The starting design is an antibody Fv that sits on an XRE family transcriptional regulator, with CDR-H3 against a target helix and the other loops spread around it. Every structure and binding outcome here is computed, with no experimental measurement behind it.

Target: MFCTRMDILEQLAFNLRRIRVANGISQDELALMSNVERAYVGHIERGKKNPTVITLDKLATALNCHIADFFAEIEEESENPTLPRGRKGNGEKGLR

Starting design: VH: EVQLVESGAEVKKPGSSVKVSCKASGYTFNKYHIHWVRQAPGQGLEWMGGIIPRFDKTYYAQKFQGRVTITADESTSTAYMELSSLRSEDTAVYYCARGLPIYQTTMAVWGQGTTVTVSS VL: QSALTQPASVSGSLGQSVTISCTGTSSDVGYGEFVSWYQQHPGKAPNLMIYEKKRASGVSNRFSGSKSGNTASLTISGLQAEDEADYYCSSLDDDGLVVFGGGTKLTVL

Antibody residues carry H: (heavy) or L: (light) and are numbered sequentially along each chain; target residues have no prefix. CDR-H3 meets the helix from R18 to N23, CDR-H2 covers E29, M33, T61 and A62, and the light chain reaches the loop around P84.

The first trial makes H:T105V in CDR-H3, where threonine hydrogen-bonds to the A22 backbone. With the starting design as the baseline, the mutation raises predicted affinity. Valine rests against A22 and forms a main-chain hydrogen bond with it, suggesting that a compact nonpolar group suits this spot better than a hydroxyl. Although the L:K53 salt bridge to E77 is lost, this variant becomes the parent sequence, the best so far and the basis for further mutations.

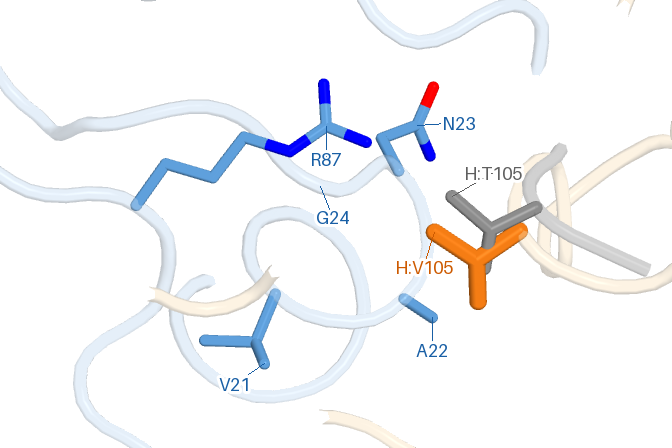
H:T105V near A22 and N23, with the old side chain gray, the new one orange and target residues blue. In every panel, a dashed line is a polar contact in that particular model; the text goes by what most predictions agree on, which may be fewer bonds.

In H:I52L+H:V105M, the original isoleucine grazes I25 and M33, and the valine lies against A22. The variant is predicted to bind less strongly than the parent sequence. Leucine stays peripheral, while methionine keeps the main-chain bond but leans on G24 in a shifted pose. It may be too long to nestle against A22.

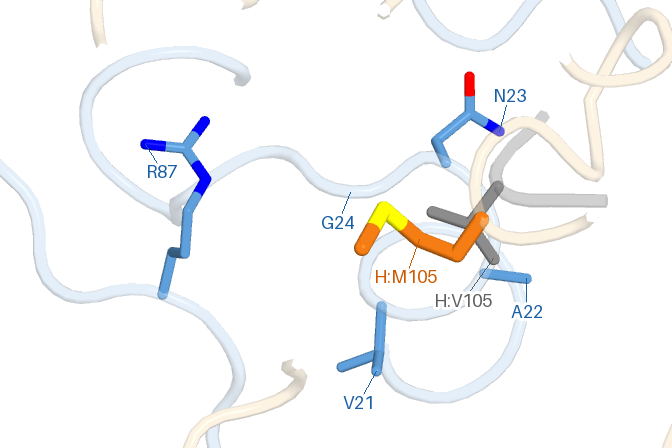
H:V105M beside A22 and G24.

H:I52V+L:G30N shortens the same isoleucine and replaces a CDR-L1 glycine that skims P84. On this prediction, binding would be weaker. Valine has no lasting contact and asparagine only brushes R85; the pose moves, but such marginal contacts do not explain the loss.

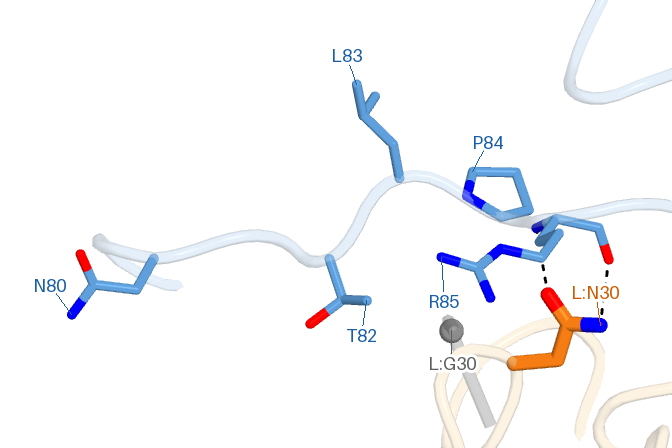
L:G30N near P84 and R85.

H:I102H+L:G30Y changes that glycine along with a CDR-H3 isoleucine that contacts I19 and bonds through its backbone to N23. In the model, the variant performs worse than the parent sequence. Histidine meets I19 and D69 and tyrosine spreads across V21 and the P84 loop, but the N23 bond and the H:Y103 bond to R18 disappear. A polar ring may be a poor partner for I19.

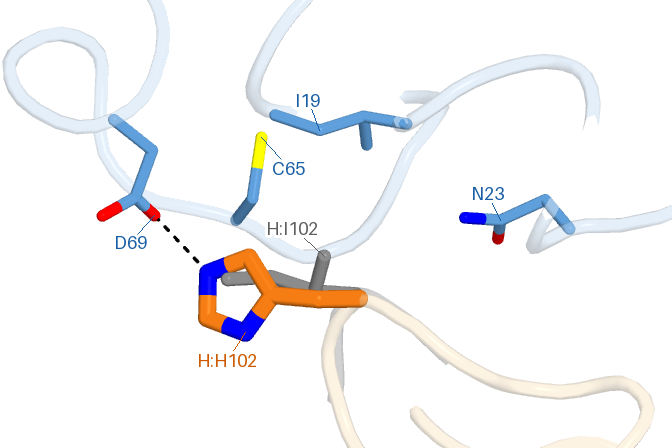
H:I102H among I19, N23 and D69.

L:F34L+L:L97W replaces a phenylalanine spanning R18, V21, A22 and P84, and a leucine just reaching R87. The pair keeps predicted affinity near baseline and is not retained. The new leucine holds only A22, while tryptophan finds R96, so a loss and a gain may cancel.

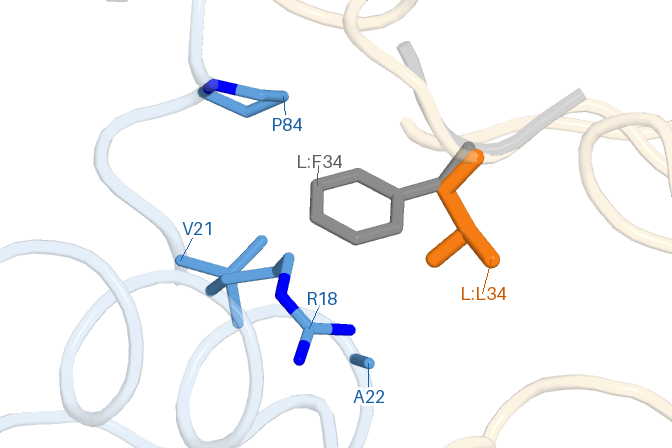
L:F34L facing R18, V21, A22 and P84.

H:K31T+H:Y59W alters residues that touch and hydrogen-bond to N64 and E29, respectively. The variant is expected to bind about as strongly as the parent sequence, which stays. Threonine still engages N64, and tryptophan trades E29 for I25. Added light-chain contacts around P84 may offset the lost hydrogen bond.

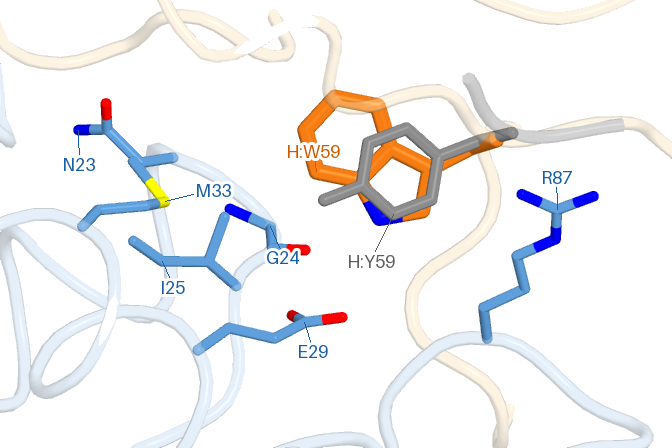
H:Y59W near I25 and E29.

H:H33Q+H:Y103L removes a histidine lying against N23 and the tyrosine bonded to R18. As modelled, binding would be weaker. Glutamine bonds to R87 and the N23 backbone, leucine settles on A22, and light-chain salt bridges appear. These gains apparently cannot replace the aromatic rings or the R18 bond.

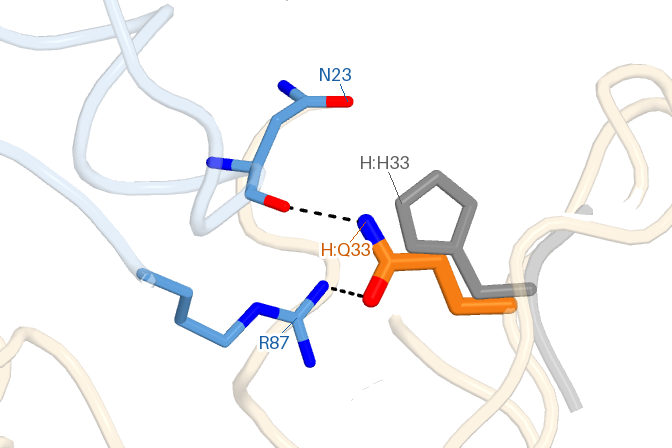
H:H33Q with N23 and R87.

L:F34N+L:G96S changes the phenylalanine covering the helix and a CDR-L3 glycine at the fringe of G24 and R87. The variant is computed to perform worse than the parent sequence. Asparagine retains only A22, and serine finds no stable partner. Leucine at L:34 had equally limited contact in a tolerated pair, so polarity, the serine or the absence of L:W97 could be responsible.

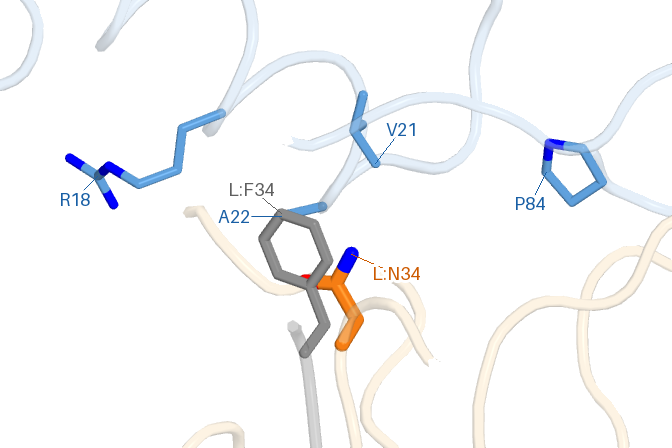
L:F34N near V21 and A22.

H:V105Q alone replaces the valine seated on A22. Relative to the parent sequence, it lowers predicted affinity. Glutamine reaches N23, G24 and R87, but the main-chain bond to A22 and the H:Y103 bond to R18 are lost. A long polar side chain seems to unseat the loop.

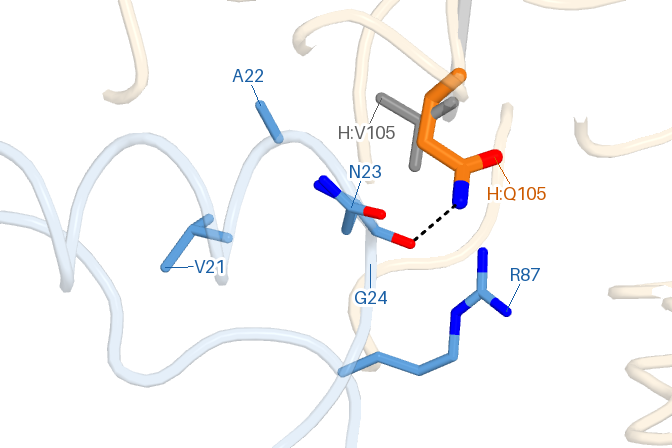
H:V105Q among A22, N23, G24 and R87.

L:E52D shortens a CDR-L2 glutamate that forms a salt bridge with R18. The variant is predicted to bind less strongly than the parent sequence. Aspartate has the same charge but scarcely reaches the arginine, which points to length as the requirement.

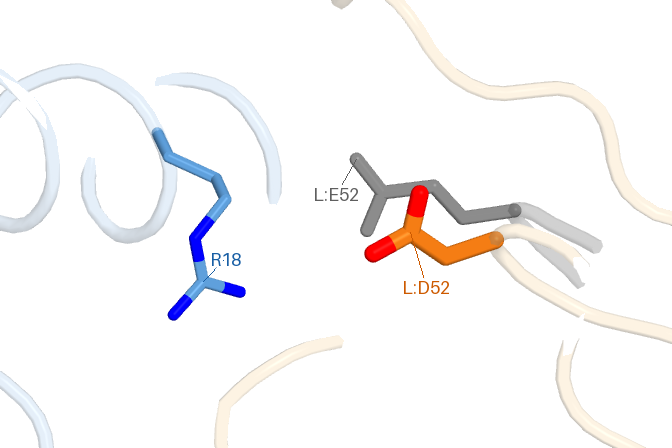
L:E52D opposite R18.

H:Y59R+L:D95Y exchanges the tyrosine bonded to E29 and an aspartate paired with R96. On this prediction, binding would be stronger, and both mutations enter the parent sequence. In the adjusted pose, arginine bonds to the G24 backbone and the new tyrosine lies along G91, E92 and K93. Positive charge near E29 and a broad ring against the loop could each help, though their effects are not separated.

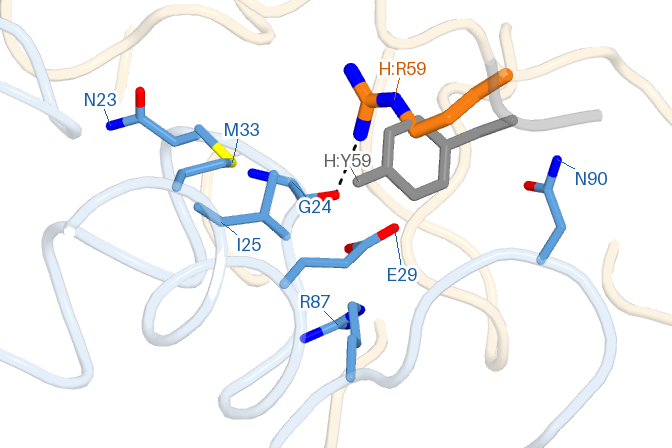
H:Y59R near G24, I25 and E29.

H:H33Y+H:F55L enlarges the histidine on N23 and trims a phenylalanine resting on M33 and A62. In the model, the variant performs far worse than the parent sequence. No reliable pose emerges, so new contacts cannot be assigned. Crowding at N23 and reduced hydrophobic cover over M33 are both plausible causes.

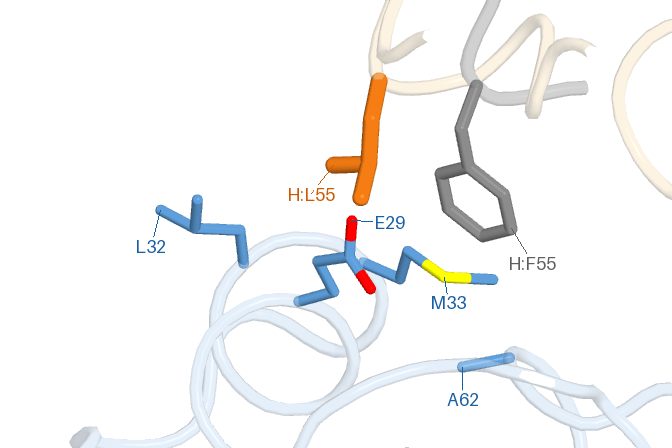
H:F55L with M33 and A62.

L:V29E+L:F34E puts glutamates in place of a valine without persistent target contact and the phenylalanine on R18, V21 and A22. The pair lowers computed affinity from the parent sequence's level. L:E29 touches P84, and L:E34 keeps only A22. Charge probably fits poorly against the nonpolar V21 and A22, even with R18 nearby.

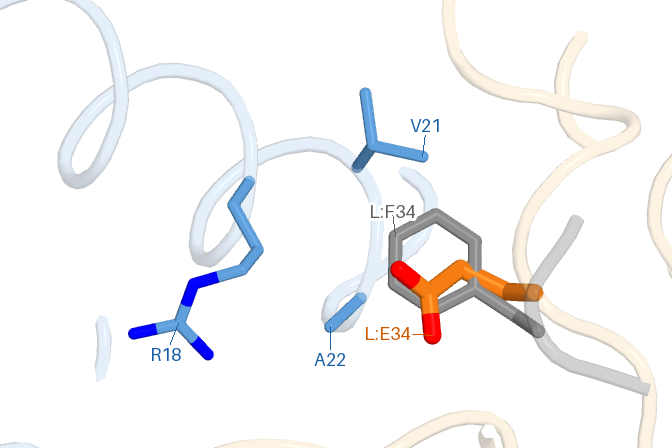
L:F34E beside R18, V21 and A22.

H:Q104N+H:V105I changes neighbors that both touch N23 and make main-chain bonds to A22. The variant is expected to bind less strongly than the parent sequence. Those contacts survive and asparagine adds a bond to N23, but H:K31 loses its packing against N64 and H:R54 its bond to the T61 backbone. Small changes in shape may tilt the antibody away from these outer contacts.

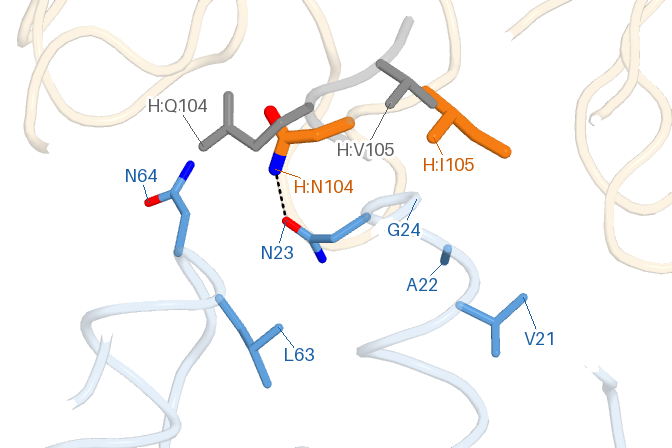
H:Q104N+H:V105I near A22, N23 and N64.

H:P101T replaces a CDR-H3 proline that has no consistent contact with the target. As modelled, binding would be weaker. Threonine lightly brushes N64, and the H:R54 bond to T61 again disappears. Proline's rigid ring may serve to shape the loop.

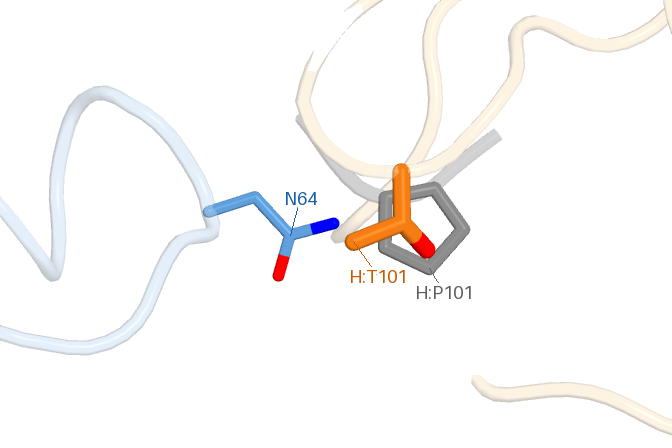
H:P101T near N64.

H:K31R+L:L97I conservatively changes the lysine on N64 and a leucine now without regular target contact. The variant's predicted performance is on par with the parent sequence, and neither mutation is kept. Arginine reproduces the N64 contacts, probably because the hydrogen bond uses its backbone, and isoleucine remains unengaged.

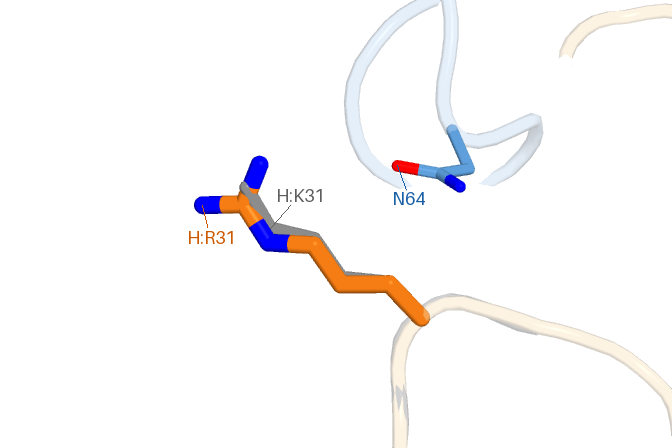
H:K31R beside N64.

H:I102L+L:G96Y changes the isoleucine contacting I19, D69 and N23, and the glycine skirting G24 and R87. With the parent sequence as the baseline, the pair raises predicted affinity and is retained. Leucine keeps I19 and D69 without the backbone bond to N23, so that bond appears dispensable. Tyrosine hydrogen-bonds to R20 and covers V21, G24, I25 and S26. Filling the space glycine left open is a likely benefit, although neither mutation is tested alone.

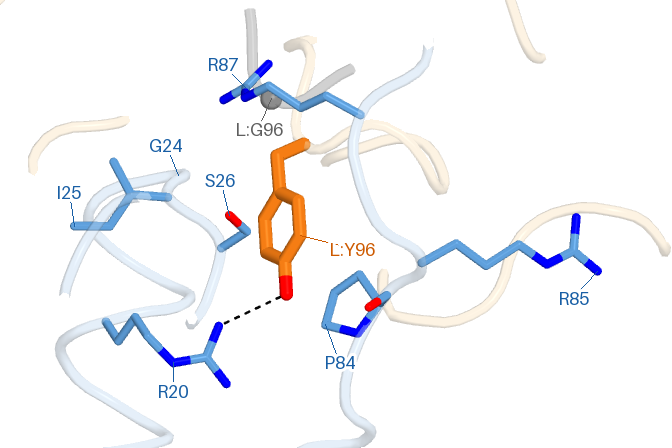
L:G96Y among R20, G24, I25 and S26.

The best design overall is H:Y59R+H:I102L+H:T105V+L:D95Y+L:G96Y, which has a confidently modelled interface and is predicted to bind far better than the start.

Final design: VH: EVQLVESGAEVKKPGSSVKVSCKASGYTFNKYHIHWVRQAPGQGLEWMGGIIPRFDKTRYAQKFQGRVTITADESTSTAYMELSSLRSEDTAVYYCARGLPLYQVTMAVWGQGTTVTVSS VL: QSALTQPASVSGSLGQSVTISCTGTSSDVGYGEFVSWYQQHPGKAPNLMIYEKKRASGVSNRFSGSKSGNTASLTISGLQAEDEADYYCSSLDDYYLVVFGGGTKLTVL

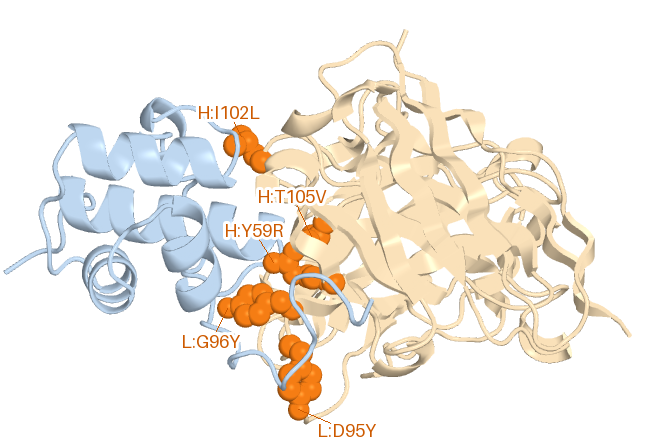
The final complex, with the target pale blue, the antibody pale orange and side chains that differ from the start as orange spheres.

The predictions favor a binder that fits closely along R18 to S26. In CDR-H3, this means an aliphatic residue at H:102 against I19, tyrosine at H:103 for R18, and glutamine at H:104 with a compact valine at H:105, both bonded through the main chain to A22. The best combination adds tyrosine at L:96 across R20 to S26, tyrosine at L:95, and arginine at H:59, which in the final pose reaches G24 and joins H:K57 in pairing with E29. It preserves H:H33 on N23, H:F55 on M33 and A62, and H:R54 at T61, whereas H:31 accepts different side chains at N64.

The predictions disfavor long side chains at H:105, threonine for the proline at H:101 and a shorter acid at L:52. On the evidence of paired mutations, they also disfavor polar residues at L:34 and, most sharply, tyrosine at H:33 combined with leucine at H:55. Extra contacts alone do not ensure better predicted binding, particularly when existing ones are displaced.